User: A phenylalanine stands out on a loop of the target, the NERD domain-containing protein from Enterobacteriaceae. How does this 90-residue minibinder meet it?

Target: MHDRKMDFELVINLLNSFLKNKDIRKRLHYIVDNRINDWEKWLQIEFEQFIAAKRFQVKREVTAYLDPFLFPQNRLSKVDIILCQNKSLNDGFIFIEFKCTKSIAALKRGLEHDKLKIQSIIDCEYKIRNSFFVGFHLNCKPKEIDNMDTYVTEILKGSYAVFKICPCPANHNCNCTNNEIGVVLC

Starting binder: GRRRRSPSEVLAEIRRELGIPSEEAEDVHRFLEENGLLDEFFASAYALMFIQLGGEDVPDEVYEAIVAEMKELLREYVVAREERRRRERR

A model of the two together, with the target as the first chain:
């Protein structure tokens, strides 16, 4: 059976490999530097293509039906990405929700909502084996980052990292500002 | 001990015990909203979610108290439903 810890490590390894890609990092820097707001869909599409190239089954915007007692106005949801290894097709899919925000506060609200939503799925064409939330936030103050780290690692038992997304040569005097992106998996 | 259930699983159990069919979901939601109970209902659902996700240190009696709180909210709906049905027979 697919242990949550094994699937967590699979997803975090896929994310790490994805975020090491120079073209992805260059585009992320462009997004941050130009303050582009609507990049969540781009991220999902690029990640889907990256996963498909690795011999995975991967699908985007998968319809799922929610518990009407928890979501009476929105009984239909589109799950951002589902995936599984080709050899594990009959064991079900990993369901992943993505969120990209400027602030940590907005990311926490989105995470909490999306986690309840995915736990409220009562019907879907594809079997759920595990579910995760992947979140991105832009530059934040050091204290906010410390508090987020505690929240993600201690309360949610997830992983949190802040990456420098500057394309400048390695030196201490780059002129890039607001060049960090936080990444959450839980 | 019984494994800890998701909010949806807990709701399914409560609905079965109290006789609340799936078709009444909007009626339940409206009742909770009209009586100012909707925030408490979702606070309980979020609490169950957080405990299921990583609350291994939370005692079972705290978890079951939250389940009981959710059940009490739905029991209030059932009482109101039966009172309304009684009035409609007149």
């Amino acid at each position: 059976m697919h242990d949550r810890k094994m699937d967590f490590e699979l997803v975090i390894n896929l994310l790490n490999s994805f975020l090491k890609n120079k073209d992805i990092r260059k585009r992320l820097h462009y997004i941050v530097d130009n303050r582009i707001n609507d990049w969540e869909k781009w991220l999902q599409i690029e990640f889907e293509q990256f996963i498909a190239a690795k011999r995975f089954q991967v699908k985007r915007e998968v319809t799922a039906y929610l518990d009407p007692f928890l979501f009476p106005q929105n009984r239909l949801s589109k799950v951002d990405i589902i995936l599984c290894q080709n050899k594990s097709l009959n064991d079900g899919f990993i369901f992943i929700e993505f969120k990209c925000t400027k602030s940590i506060a907005a990311l926490k609200r989105g995470l909490e909502h999306d986690k309840l939503k995915i736990q409220s799925i009562i019907d879907c064409e594809y079997k759920i084996r595990n579910s995760f939330f992947v979140g991105f936030h832009l530059n934040c103050k050091p204290k906010e980052i410390d508090n987020m780290d505690t929240y993600v690692t201690e309360i949610l038992k997830g992983s949190y990292a802040v990456f420098k997304i500057c394309p400048c040569p390695a030196n201490h005097n780059c002129n890039c500002t607001n060049n960090e992106i936080g990444v959450v998996l839980c | 001990g019984r494994r800890r259930r998701s909010p949806s699983e807990v709701l399914a159990e409560i609905r079965r015990e109290l006789g609340i069919p799936s078709e009444e979901a909007e009626d339940v939601h409206r009742f909770l909203e009209e009586n100012g109970l909707l925030d408490e209902f979702f606070a309980s659902a979020y609490a169950l979610m957080f405990i299921q996700l990583g609350g291994e240190d939370v005692p079972d009696e705290v978890y079951e108290a939250i389940v009981a709180e959710m059940k009490e909210l739905l029991r209030e709906y059932v009482v109101a439903r039966e009172e309304r049905r009684r009035r409609e027979r007149r």

Expert: The binder's helices gather around that residue, F69, and neighboring L70, while its third helix also lies against the target helix bearing E112, K115, L116 and Q119. All structures and outcomes here come from predicting and scoring complexes, not from measurement. Each substitution is made on the best design so far, the reference.

User: What does L to P at position 53 do?

Expert: It ranks worse than the starting design. L53 rests against the target's K115, whereas the proline design has no reliable placement, perhaps because proline distorts the third helix.

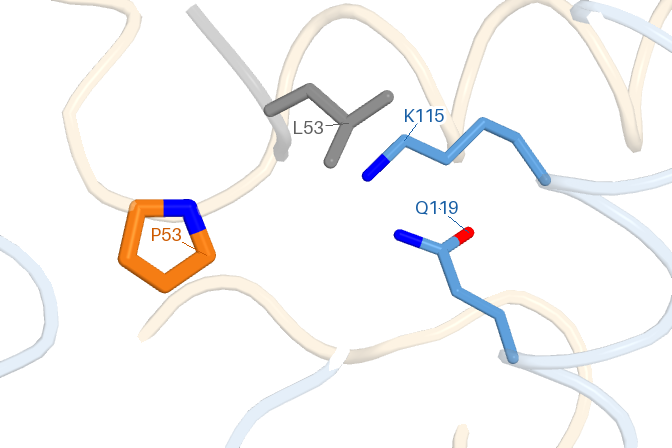
L to P at position 53, overlaid on the earlier pose, with the old side chain gray, the new orange, and target K115 and Q119 blue. Here and below, any dashes link polar atoms that lie close in one sampled model; the description keeps to bonds found in a majority of the models.

User: And A to W at position 45?

Expert: That underperforms badly in silico. A45, in the third helix, just grazes the target's L70 and L116. Tryptophan probably cannot fit there, and the binder's placement becomes uncertain.

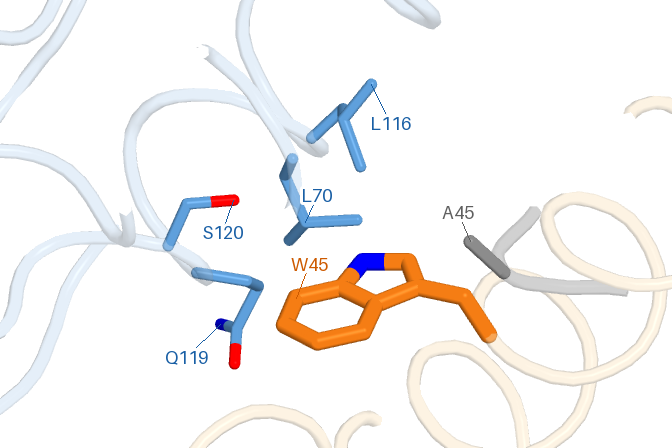
A to W at position 45, with target L70, L116, Q119 and S120.

User: What about S to D at position 8?

Expert: It is far inferior by the score. S8, in the first helix, hydrogen-bonds to the target's D67. Aspartate yields no dependable complex, plausibly because the negative charges repel.

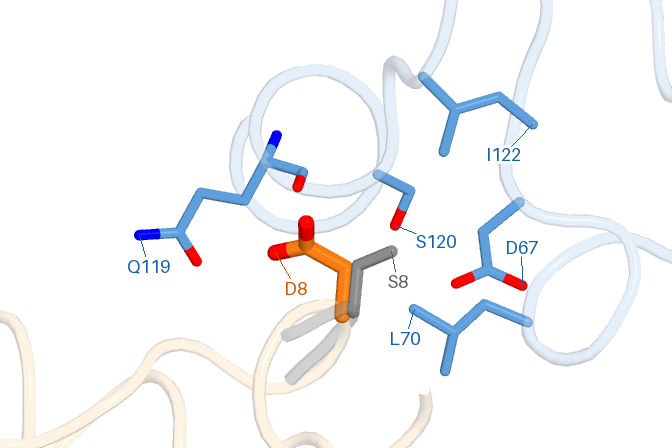
S to D at position 8, near target D67, Q119 and S120.

User: How does F to R at position 50 fare?

Expert: It ranks better and becomes the reference. F50 leans on the target's E112 and L156 from the third helix. Arginine keeps the L156 contact and forms a salt bridge with E112, which likely prefers a positive partner to a nonpolar ring. The binder's P7 also reaches target Q119, and its M49 reaches E112.

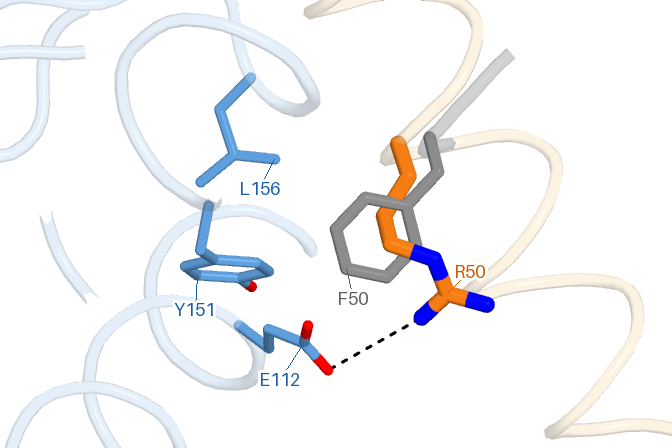
F to R at position 50, with target E112, Y151 and L156.

User: With R50 in place, what about L to F at position 53?

Expert: The design underperforms in silico. The ring retains leucine's contact with target K115 and adds R4 and C186, but the binder's P7 leaves Q119. The extra bulk may shift the binder.

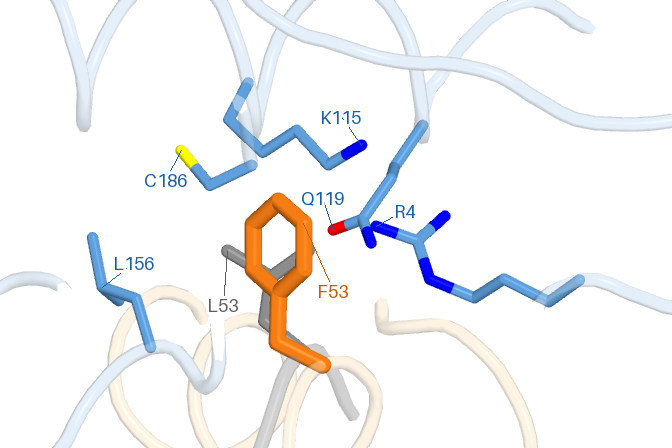
L to F at position 53, among target R4, K115 and C186.

User: And Y to G at position 46?

Expert: It ranks far worse. Y46, in the third helix, covers the target's E112 and L116. Glycine removes that surface and may loosen the helix, and no convincing arrangement emerges.

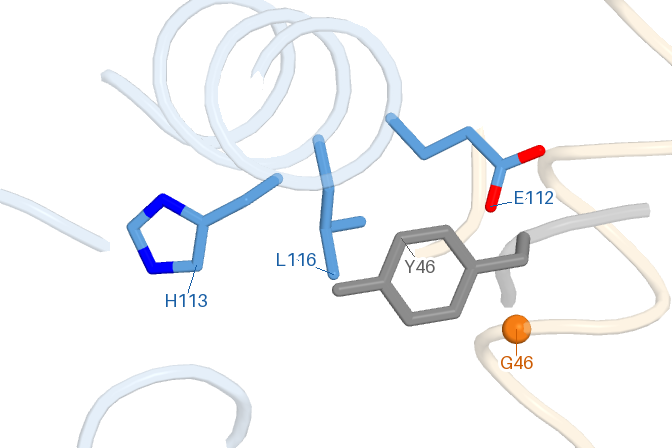
Y to G at position 46, with target E112, H113 and L116.

User: What comes of S to Q at position 22?

Expert: It roughly ties with the reference, so serine stays. This loop residue goes from skimming the target's P68 and F69 to resting on P68, while the binder's D57 loses a salt bridge to target K157. These changes may cancel, or both may matter little.

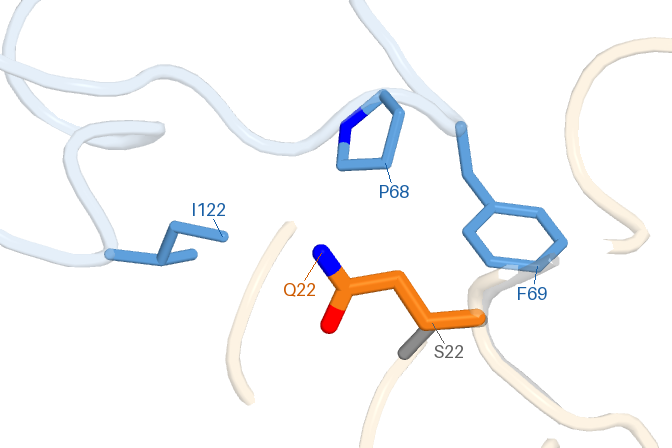
S to Q at position 22, beside target P68 and F69.

User: How about R to W at position 50?

Expert: Tryptophan is inferior by the score. It touches the target's E112, Y151 and L156 but gives up arginine's salt bridge, suggesting that charge matters more here than aromatic surface. The binder's P7 and D57 also lose their links to Q119 and K157.

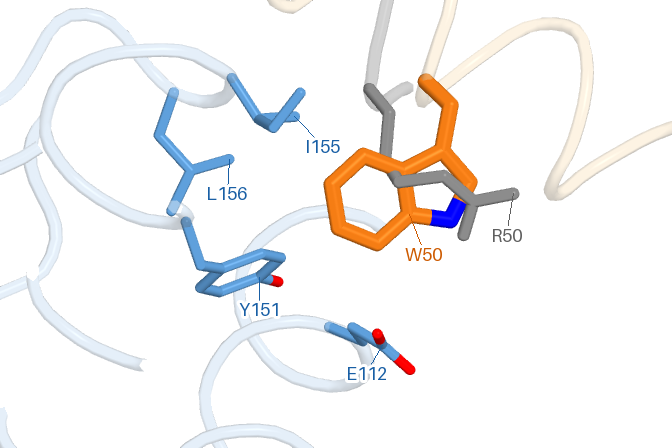
R to W at position 50, with target E112, Y151 and L156.

User: And L to Y at position 11?

Expert: This design ranks much worse. L11, in the first helix, nestles against the target's L70. The larger, more polar tyrosine presumably spoils that fit, leaving the binder without a trustworthy position.

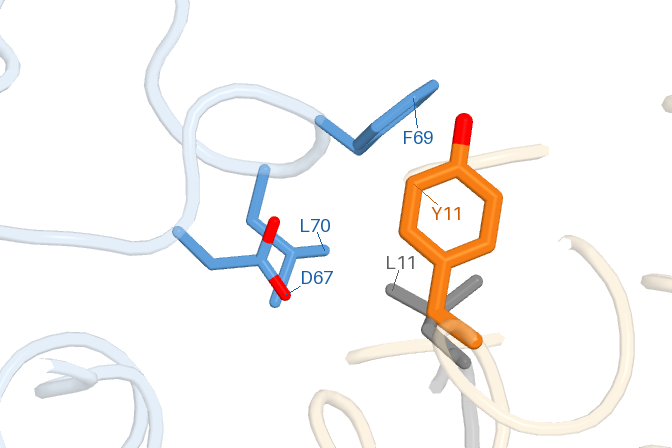
L to Y at position 11, near target D67, F69 and L70.

User: What does Y to F at position 46 do?

Expert: It underperforms by a wide margin in silico. The ring still meets target L116 but loses E112, and the binder's P7 loses Q119. Only the hydroxyl is removed, so it seems important beside the charged E112, although no hydrogen bond from it is evident in the reference.

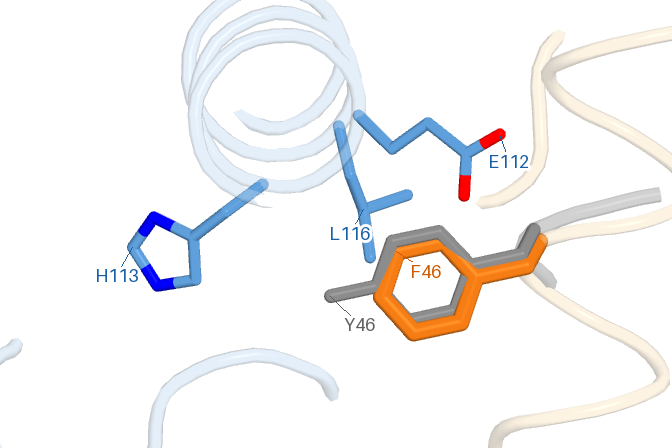
Y to F at position 46, with target E112, H113 and L116.

User: And Q to R at position 52?

Expert: Arginine is superior by the score and joins R50 in the reference. In the third helix, glutamine's hydrogen bond to target Q119 gives way to simple side-chain contact with that residue. The contacts do not explain the gain.

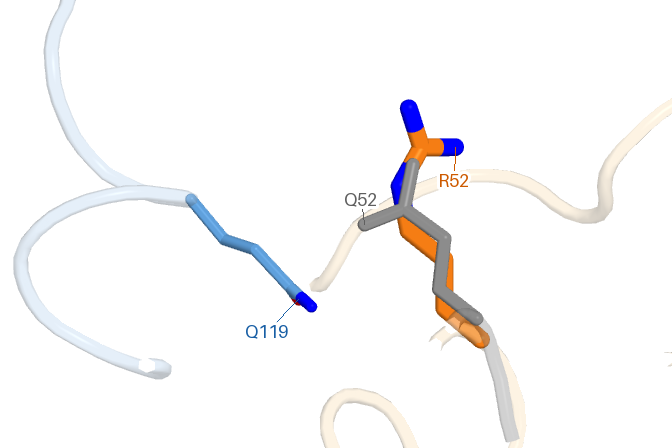
Q to R at position 52, beside target Q119.

User: What about I to M at position 20?

Expert: The ranking is essentially unchanged, and isoleucine stays. I20 lies against the target's F69 from a loop, while methionine only brushes it, so this contact appears to tolerate loosening.

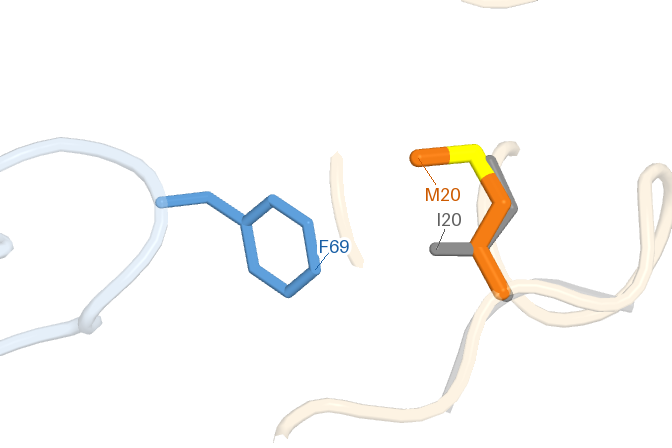
I to M at position 20, beside target F69.

User: With R52 present, how does L to F at position 53 fare?

Expert: It ranks worse here too. Leucine's contacts with target K115 and L156 are exchanged for Q119 and a backbone hydrogen bond to R4. The binder's E26 gains P72 and its Y46 hydrogen-bonds to H113, but its P7, S8 and F42 lose packing against Q119, D67 and L70, respectively. The ring seems to reseat the binder less favorably.

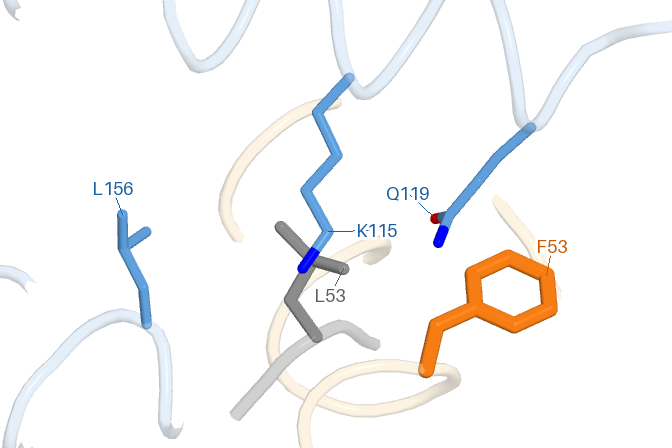
L to F at position 53, with target K115, Q119 and L156.

User: And F to A at position 42?

Expert: By the score, that is greatly inferior. F42 reaches the target's L70 from the third helix, whereas alanine makes no consistent contact, probably leaving a hydrophobic gap.

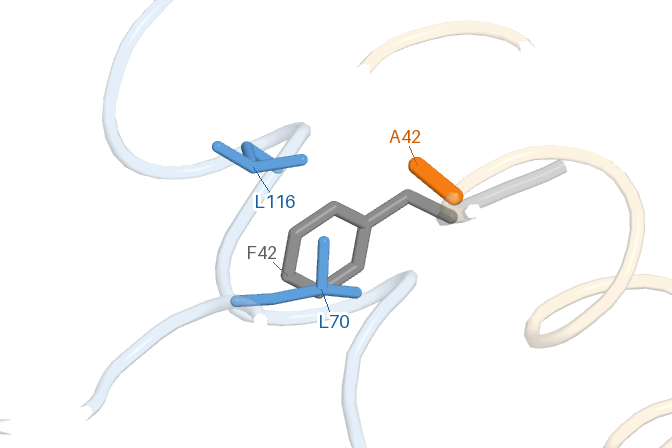
F to A at position 42, the old binder overlaid on the new pose, with target L70 and L116.

User: What follows from S to A at position 6?

Expert: It underperforms the reference in silico. This loop residue goes from marginal to closer contact with target Q119, while the binder's S8 switches its hydrogen bond from D67 to the Q119 backbone. Losing the D67 bond may be the cost.

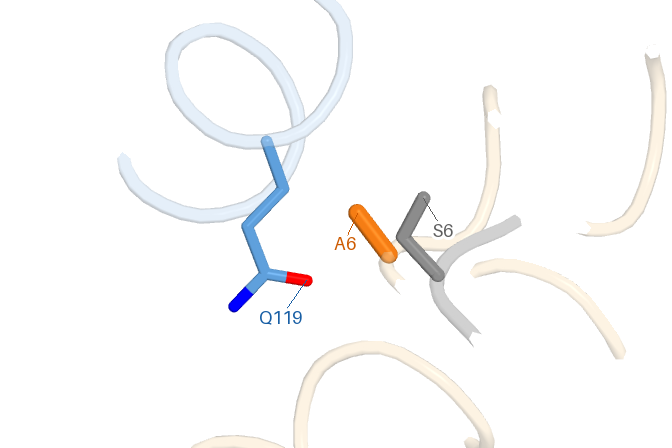
S to A at position 6, beside target Q119.

User: How about Y to N at position 46?

Expert: Asparagine ranks far worse. Tyrosine spans the target's E112 and L116, but this shorter side chain gives no well-defined complex. Polarity without the ring's reach is apparently insufficient.

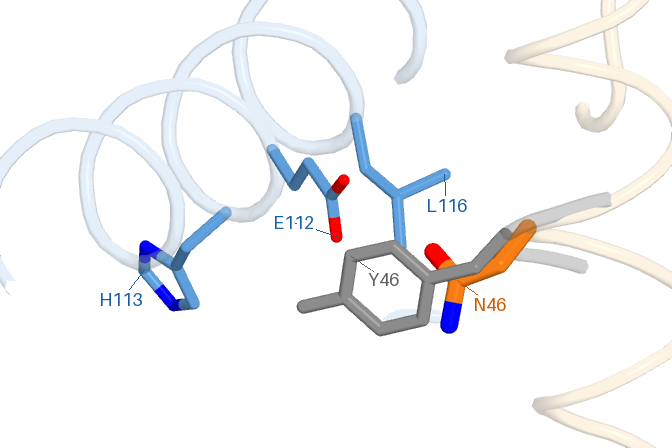
Y to N at position 46, with target E112, H113 and L116.

User: And A to F at position 25?

Expert: It outperforms the reference in silico and is kept. A25, in the second helix, touches the target's P68 and F69. Phenylalanine preserves these contacts and extends to P72 and R75, probably helping because prolines and arginine offer good surfaces for an aromatic ring.

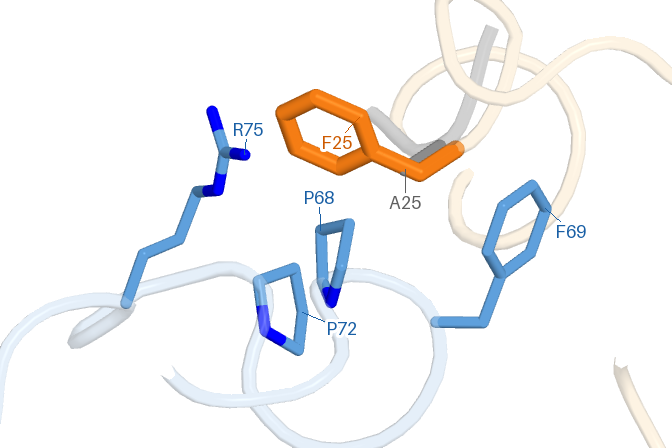
A to F at position 25, with target P68, F69, P72 and R75.

User: Which design is best overall?

Expert: The one combining F25, R50 and R52, which ranks far better than the start and has a confidently predicted interface.

Final binder: GRRRRSPSEVLAEIRRELGIPSEEFEDVHRFLEENGLLDEFFASAYALMRIRLGGEDVPDEVYEAIVAEMKELLREYVVAREERRRRERR

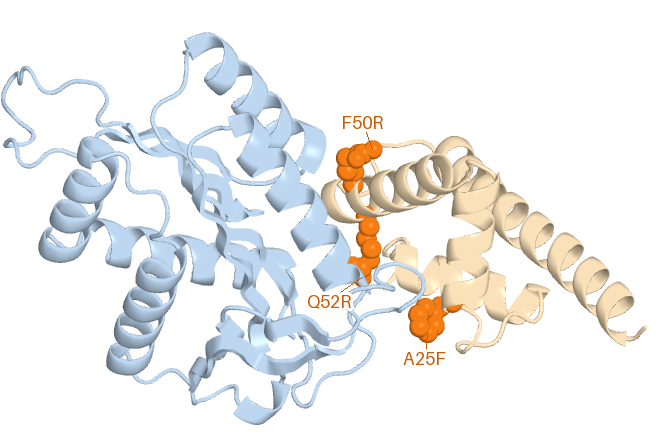
The final complex, target pale blue and binder pale orange, with side chains that differ from the start as orange spheres.

User: What does this target want from a binder?

Expert: Along the target loop from D67 to R75, the predictions favor fitted hydrophobic side chains: phenylalanine at binder position 25 over F69 and the prolines, with leucine at 11 and phenylalanine at 42 against L70. At the edge, they favor serine at 8 for hydrogen bonding to D67, and serine over alanine at 6.

Along the target helix, they favor tyrosine at binder position 46, with both ring and hydroxyl, arginine at 50 to pair with E112, arginine at 52 beside Q119, and leucine at 53 against K115. Binder loop positions 20 and 22 look more tolerant.

They disfavor a negative charge facing D67, large rings at binder positions 11, 45, 50 and 53, proline at 53, and trimming the side chains at 42 or 46. Added contacts alone do not ensure better predicted binding.